# A nanobody on a NIPSNAP family protein, side chain by side chain

The target is a NIPSNAP family protein from Acinetobacter; the chain shown may be one domain of it. The binder is a nanobody, a single antibody domain that reaches its target through three loops, CDR1, CDR2 and CDR3. Both chains are numbered sequentially from their first residue, so the nanobody numbers do not follow an antibody scheme.

Every structure and every outcome here is computed by a prediction model, not measured, and real binding may differ.

Target sequence: MIYQLRIYTLKSKEAAQTYLKIWEKHVESLSKFNIKTHAVYLDQATECQVIALVSYEDRSDPNEVTKQYMNSSEFHKDMKGFDFSNFINVEEKILIESSFKLSN

Starting binder sequence: EVQLQASGGGLVQAGGSLRLSCAASRSISSFLSVGWYRQAPGKQRELVASIIGFFFTDYPDSVKGRFAISRDNAENTVYLQMNSLKPEDTAVYYCNTKDTYGNEFWGQGTQVTVSS

## How the starting design sits

The nanobody lies over a target surface built from a helix (N63 to M79), the loop after it (K80 to D83), the short stretch F84 and S85, and strand residues including V90 and E92. Much of this surface is greasy, with M70, F84, F87 and V90 exposed to the binder, but charged K67 and E64 sit there too.

CDR2 covers the most ground. Its I52 packs on M70, F54 on F87 and I88, F55 on V90, and F56 on T66, K67 and M70. D58 forms a salt bridge with K67 and a hydrogen bond to N71. Just beyond the loop, binder K64 pairs with target E64 while lying close to the like-charged K67.

CDR1 contributes L32, which packs on H76 and F84, and S30, whose backbone hydrogen-bonds with the backbone of F84. In CDR3, T100 packs on K80 and F84 and its side chain hydrogen-bonds to the backbone of G81, which Y101 also covers. This is the first baseline.

## The CDR1 edge, beside F84 and S85

What happens when a small polar side chain at the rim loses its hydroxyl? The change is S29->A in CDR1. In the baseline, S29 only grazes the target's F84 and S85.

Result: the variant ranks better, and A29 joins the baseline. Its contacts look the same as before, a light brush against F84 and S85. Alanine has no hydroxyl to keep hydrated, which may help slightly, but the contacts themselves do not explain the gain.

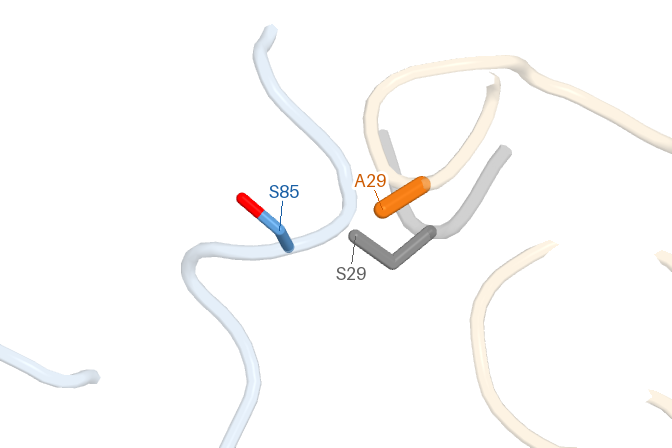
Close-up of S29->A, with the old side chain in gray, the new one in orange and the target's S85 in blue. Dashes in these pictures mark polar contacts in a single prediction; the text goes by what most predictions agree on, which may be fewer bonds.

## CDR2 across the helix and the strands

Can a flexible side chain replace an aromatic ring over the helix? The change is F56->M. In the baseline, F56 packs on N63, T66, K67 and M70 of the target.

Result: this ranks better than the baseline and is carried forward. M56 still packs on T66, K67 and M70, giving up only N63. A plausible reading is that methionine, greasy and flexible, suits a surface that includes another methionine and the long chain of a lysine.

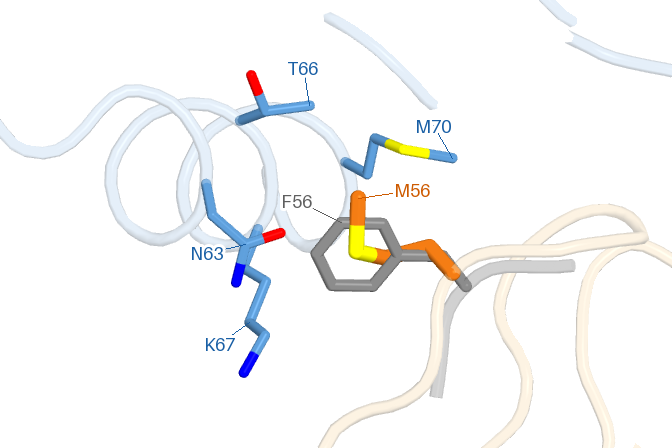
Close-up of F56->M, with the target's N63, T66, K67 and M70 drawn.

Next along the loop, what does one added hydroxyl do on a phenylalanine near the strands? The change is F55->Y. F55 packs on M70 and V90 in the baseline, with the acidic E92 nearby.

Result: the baseline is beaten again, and Y55 is kept. The new side chain holds M70 and V90, reaches E92 and hydrogen-bonds to it, while neighboring F54 stops packing on I88. The likely benefit is that tyrosine keeps the greasy ring and adds a polar group that an acidic residue can use.

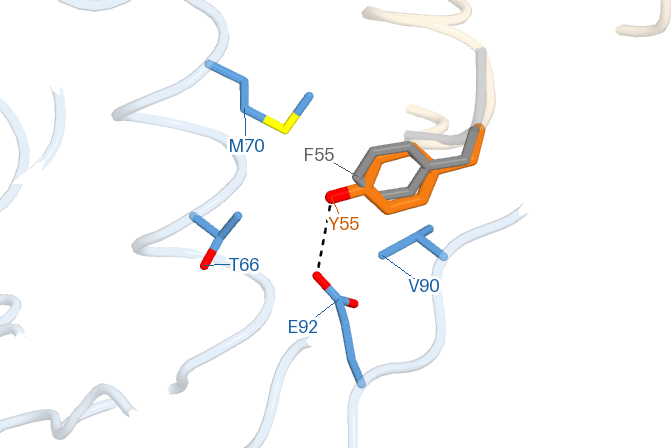
Close-up of F55->Y, with the target's T66, M70, V90 and E92 drawn.

How closely does the side chain over M70 need to be sized? The change is I52->V, which trims one carbon from a residue whose whole recorded role is to pack on M70.

Result: the variant ranks worse, so I52 stays. V52 still packs on M70, and no other contact is seen to change. The smaller side chain probably covers the methionine less fully.

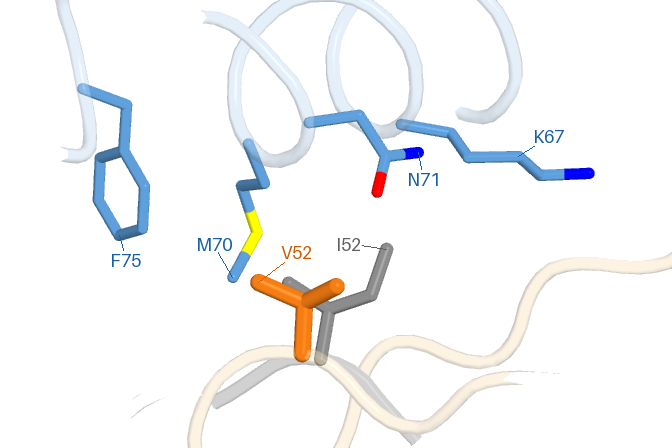
Close-up of I52->V, with the target's K67, M70, N71 and F75 drawn.

## From the K80–G81 loop to K67 and back

Would a greasier residue do better at the CDR3 position facing both F84 and the loop? The change is T100->L. In the baseline, T100 packs on K80, G81 and F84, its backbone hydrogen-bonds with the backbone of G81, and its side chain hydrogen-bonds to that same backbone.

Result: it ranks far worse, and T100 remains. L100 turns to H76, M79 and F84, and both hydrogen bonds to G81 are gone. Elsewhere, S30 loses its backbone bond with F84 and D58 its bond to N71. Leucine's side chain cannot hydrogen-bond, so the added grease probably does not repay the lost polar contacts.

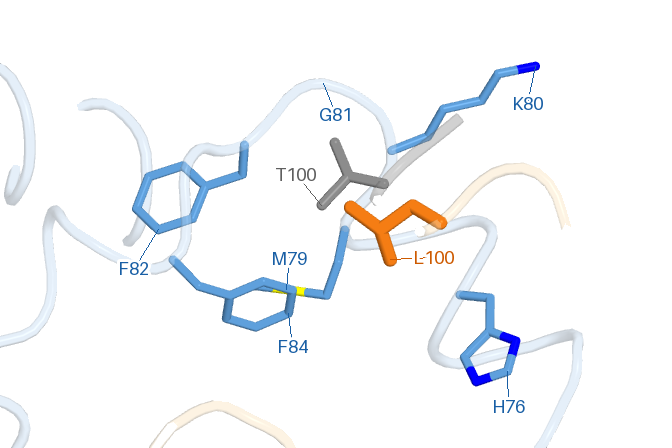
Close-up of T100->L, with the target's H76, M79, K80, G81, F82 and F84 drawn.

Now consider the acidic residue in CDR2. Could a large aromatic ring take its place beside K67? The change is D58->W. D58 packs on K67, forms a salt bridge with it and hydrogen-bonds to N71.

Result: the ranking falls far below the baseline, which keeps D58. The model does not settle on a trustworthy placement for this variant, so its new contacts cannot be read. What is certain is that tryptophan has no negative charge to offer K67, and that is the likeliest cost.

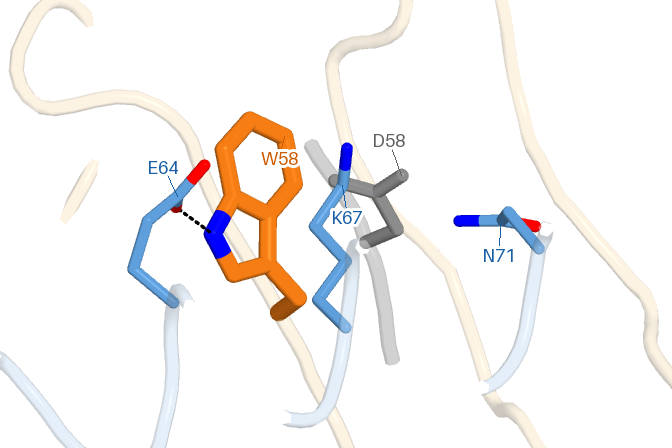
Close-up of D58->W, with the target's E64, K67 and N71 drawn.

If bulk is the trouble at this position, would a small polar residue fare better? The change is D58->S, tested against the same salt bridge with K67 and hydrogen bond to N71.

Result: far worse again, and D58 is retained. S58 scarcely reaches K67 or N71, and neither polar link survives. Serine is small and polar but uncharged, which points to the missing charge rather than to size alone.

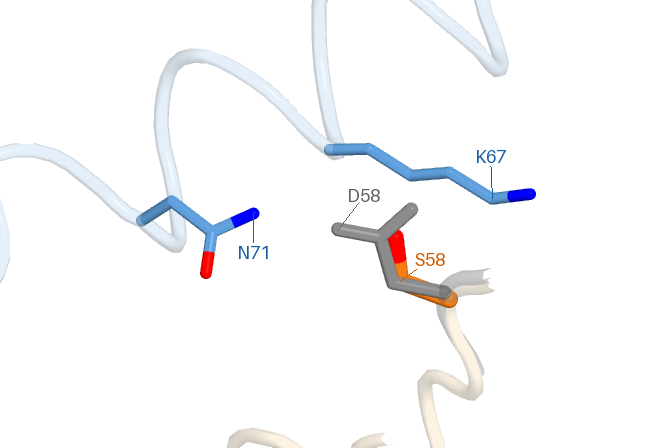
Close-up of D58->S, with the target's K67 and N71 drawn.

How much does the design rely on the aromatic ring at the tip of CDR2? The change is F54->G, which removes the side chain altogether. In the baseline, F54 packs on F87, N89 and V90.

Result: the variant ranks level with the baseline and is not adopted. G54 makes no lasting contact with the target, and the D58 salt bridge with K67 is no longer seen, yet Y55 gains a hydrogen bond to R6. That new bond may offset part of the loss, though the contacts alone do not show why the balance comes out even.

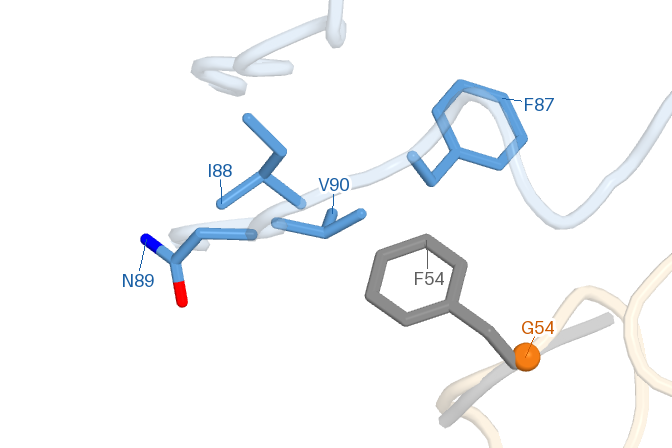
Close-up of F54->G, with the target's F87, I88, N89 and V90 drawn.

Does the hydroxyl of the CDR3 tyrosine matter? The change is Y101->F. Y101 packs on K80 and G81 in the baseline, with no hydrogen bond from its side chain to the target.

Result: there is no real difference in ranking, and Y101 stays. F101 packs on the same two residues. The ring seems to supply the contact, and the hydroxyl appears to be spare.

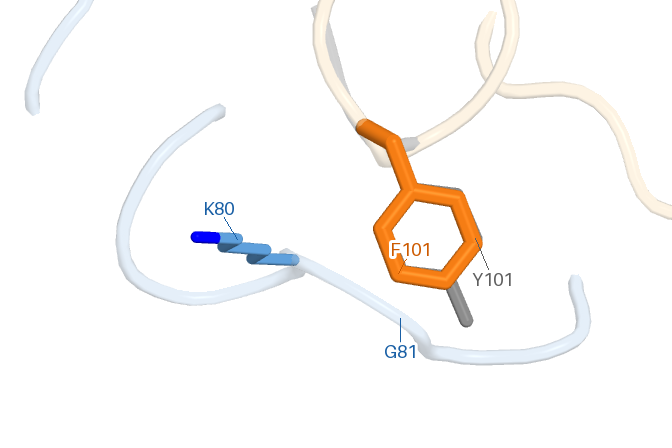
Close-up of Y101->F, with the target's K80 and G81 drawn.

Back at K67, could a ring that also carries a hydroxyl stand in for the acid? The change is D58->Y, once more in place of the salt bridge with K67 and the hydrogen bond to N71.

Result: this too ranks far worse, leaving D58 in the baseline. As with tryptophan, the predicted placement is too uncertain for contacts to be read from it. Tyrosine can hydrogen-bond but is normally uncharged, which fits the idea that K67 calls for an acid.

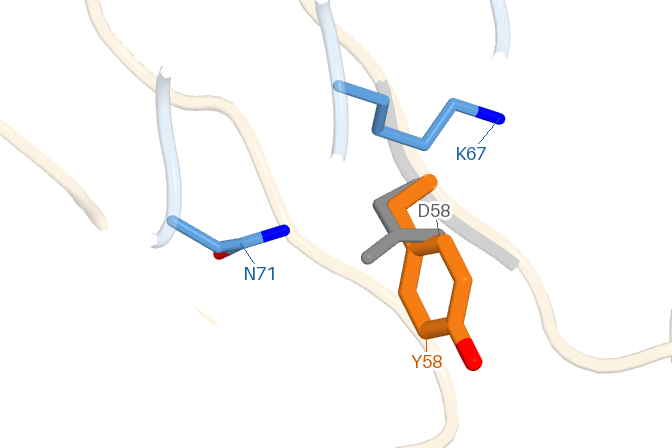
Close-up of D58->Y, the variant laid onto the earlier design's pose, with the target's K67 and N71 drawn.

## Where CDR1 and CDR2 meet the aromatic patch

What can a single methyl group do where the loop has no side chain at all? The change is G53->A in CDR2. G53 does little more than brush M70 and F84 in the baseline.

Result: it ranks better, and A53 becomes part of the baseline. The new residue packs on F75 and F84, and nearby Y55 now hydrogen-bonds to R6 while keeping E92. A small nonpolar group set against two aromatic rings is a reasonable source of the gain, perhaps helped by the extra hydrogen bond.

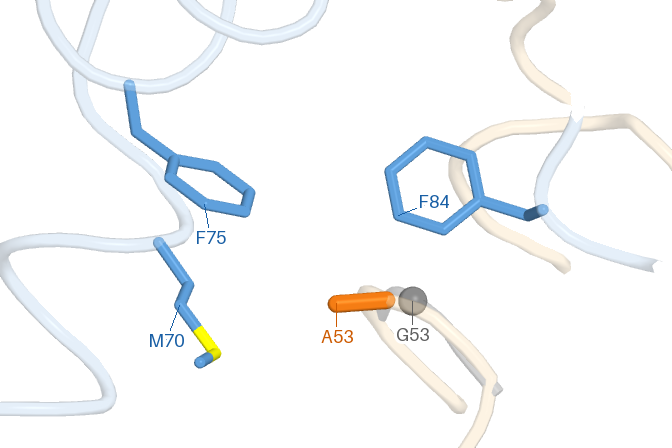
Close-up of G53->A, with the target's M70, F75 and F84 drawn.

Does the shape of a greasy residue count when its size is unchanged? The change is L32->I in CDR1. L32 packs on F75, H76 and F84.

Result: the variant ranks worse, and L32 is kept. I32 packs on the same three residues, but the hydrogen bond from Y55 to R6 disappears. Isoleucine branches closer to the backbone, so it may fit this spot less well even while touching the same neighbors.

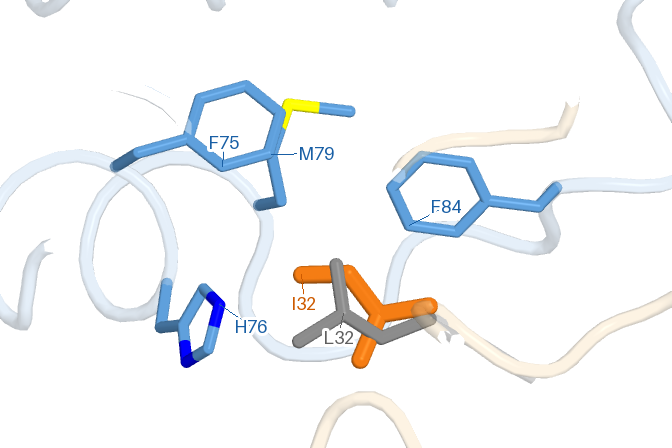
Close-up of L32->I, with the target's F75, H76, M79 and F84 drawn.

What about a position that hardly meets the target? The change is T57->N in CDR2, where T57 makes only marginal contact with K67.

Result: the ranking is essentially unchanged, and T57 stays. N57 has the same marginal contact with K67. One polar, uncharged residue replaces another at a spot with little at stake.

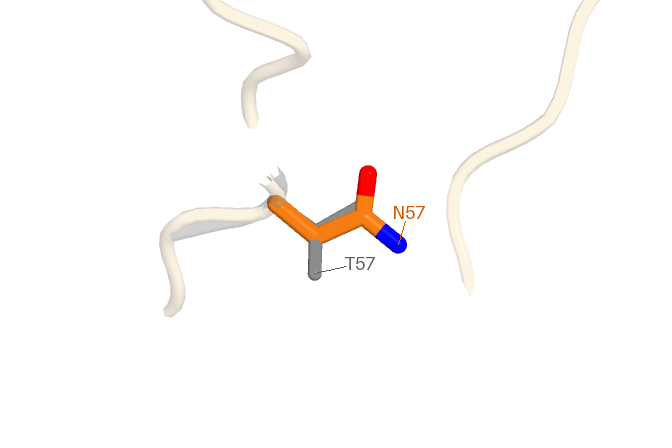
Close-up of T57->N, where no target residue is close enough to be drawn.

Is the alanine at position 29 still worth having now that the loops around it have changed? The change is A29->S, which restores the original residue. In the current baseline, the backbone of A29 hydrogen-bonds with the backbone of S85.

Result: the two rank about the same, so A29 remains. S29 makes the same bond, as expected of one that runs through the backbone and not the side chain. The earlier advantage of alanine does not show up in this context.

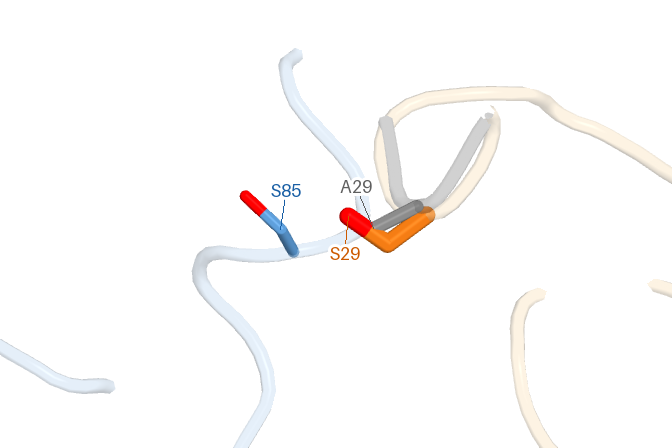
Close-up of A29->S, with the target's S85 drawn.

## The strand edge, the helix face and the aromatic patch again

Could methionine serve at position 55 as it does at 56? The change is Y55->M. Y55 packs on M70, V90 and E92 and hydrogen-bonds to both R6 and E92.

Result: the variant ranks far worse, and Y55 holds its place. M55 packs on V90 alone, and both hydrogen bonds are lost. Methionine is greasy enough for V90 but has neither the ring nor the hydroxyl, so it probably leaves charged R6 and E92 poorly served.

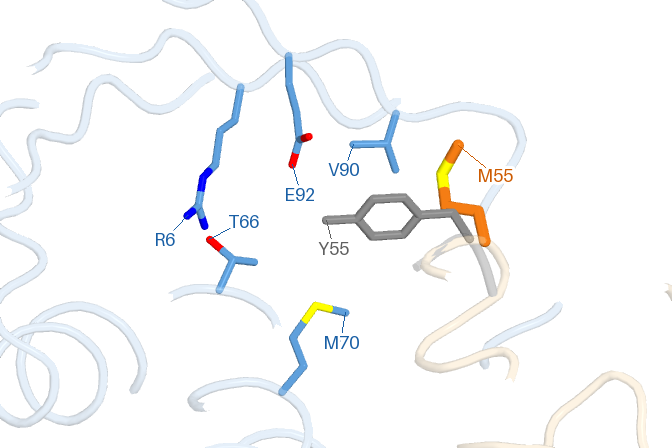
Close-up of Y55->M, with the target's R6, T66, M70, V90 and E92 drawn.

Might a polar residue at position 32 make better use of H76? The change is L32->N, replacing a leucine that packs on F75, H76 and F84.

Result: far worse than the baseline, which keeps L32. N32 does hydrogen-bond to H76 and still packs on F84, but it loses F75. Y55 also drops its bond to R6, and T100 no longer packs on K80. A polar side chain between aromatic rings likely pays more in lost greasy contact than one hydrogen bond returns.

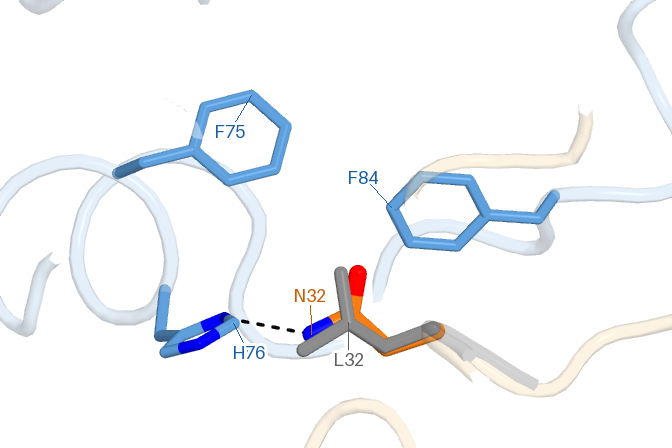
Close-up of L32->N, with the target's F75, H76 and F84 drawn.

Over M70, what if the side chain keeps its size but changes its branching? The change is I52->L, where I52 packs on M70.

Result: this ranks far worse, and I52 stays. L52 only skims K67, M70 and N71, and the hydrogen bond from Y55 to R6 is lost as well. The same number of carbons in a different shape seems unable to settle on the methionine.

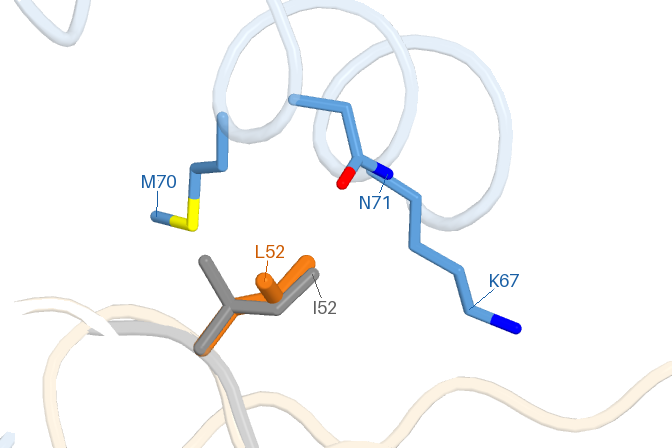
Close-up of I52->L, with the target's K67, M70 and N71 drawn.

Glycine at position 54 leaves the ranking level; what does a smaller, more polar ring do there? The change is F54->H, in place of a phenylalanine that packs on F87, N89 and V90.

Result: the variant ranks worse, and F54 is retained. H54 packs on F84 instead, A53 trades F75 for F87, and Y55 loses its hydrogen bonds to both R6 and E92. The more polar ring may suit this greasy area poorly, and the disturbance to its neighbors could explain why it does less well than having no side chain.

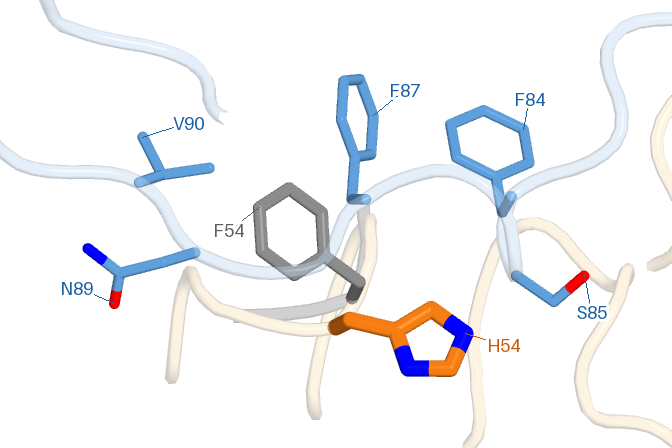
Close-up of F54->H, with the target's F84, S85, F87, N89 and V90 drawn.

Finally, can a long, charged side chain lie across the aromatic patch? The change is L32->K, again replacing the leucine that packs on F75, H76 and F84.

Result: it ranks worse, so the baseline stands. K32 packs on F75 and F84 but no longer on H76. Lysine's carbon chain can still touch the rings, while its charge probably fits poorly among them.

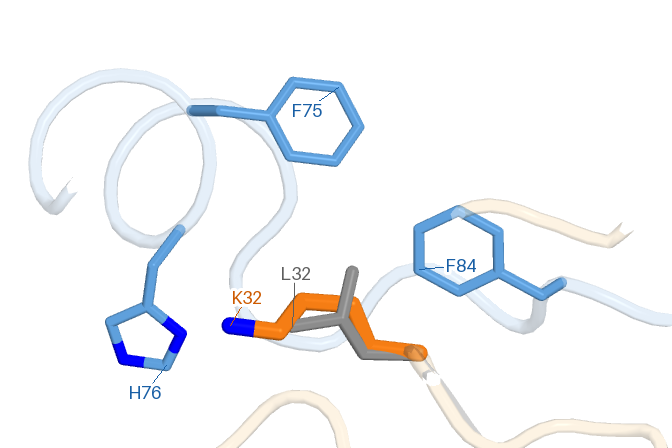
Close-up of L32->K, with the target's F75, H76 and F84 drawn.

## The best design

The best design carries four changes from the start: S29->A, G53->A, F55->Y and F56->M. Together they rank far better than the starting sequence.

Final binder sequence: EVQLQASGGGLVQAGGSLRLSCAASRSIASFLSVGWYRQAPGKQRELVASIIAFYMTDYPDSVKGRFAISRDNAENTVYLQMNSLKPEDTAVYYCNTKDTYGNEFWGQGTQVTVSS

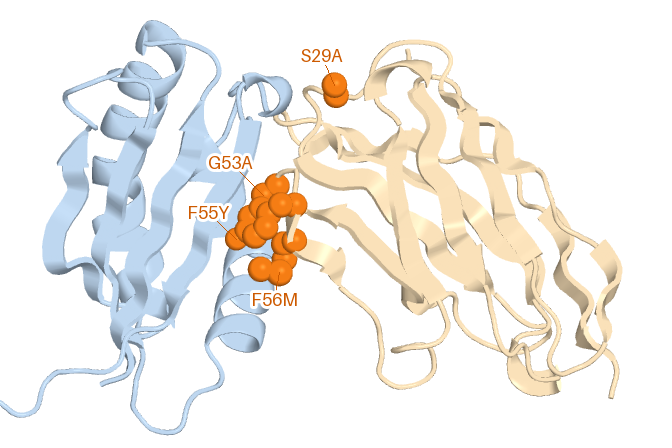
The whole final complex, with the target in pale blue, the binder in pale orange and the side chains that differ from the start shown as orange spheres.

## What this target wants from a binder

The predictions favor a CDR2 that is mostly greasy but carries polar groups at two chosen points. The first is position 58, which needs an acid for the target's K67: tryptophan, serine and tyrosine all rank far worse there. The second is position 55, where tyrosine combines a ring over M70 and V90 with hydrogen bonds to R6 and E92. Phenylalanine ranks below it, and methionine far below.

Around these, shape matters. Position 52 favors isoleucine over M70, since both the shorter valine and the differently branched leucine lose ground. Position 56 favors methionine over phenylalanine along T66, K67 and M70. Position 53 gains from a single methyl group against F75 and F84; nothing larger is tried.

In CDR1, position 32 favors leucine against F75, H76 and F84. Isoleucine, asparagine and lysine all rank lower, so polar or charged residues are best avoided there, and even a close greasy relative is not equivalent. In CDR3, position 100 favors threonine, which can hydrogen-bond to the backbone of G81; leucine, the one alternative tried, is costly.

Other positions are more forgiving. Phenylalanine matches tyrosine at 101, and asparagine matches threonine at 57. At 54, glycine does as well as phenylalanine but histidine does not. Alanine at 29 helps at first, yet serine equals it later, so its share in the final design remains uncertain.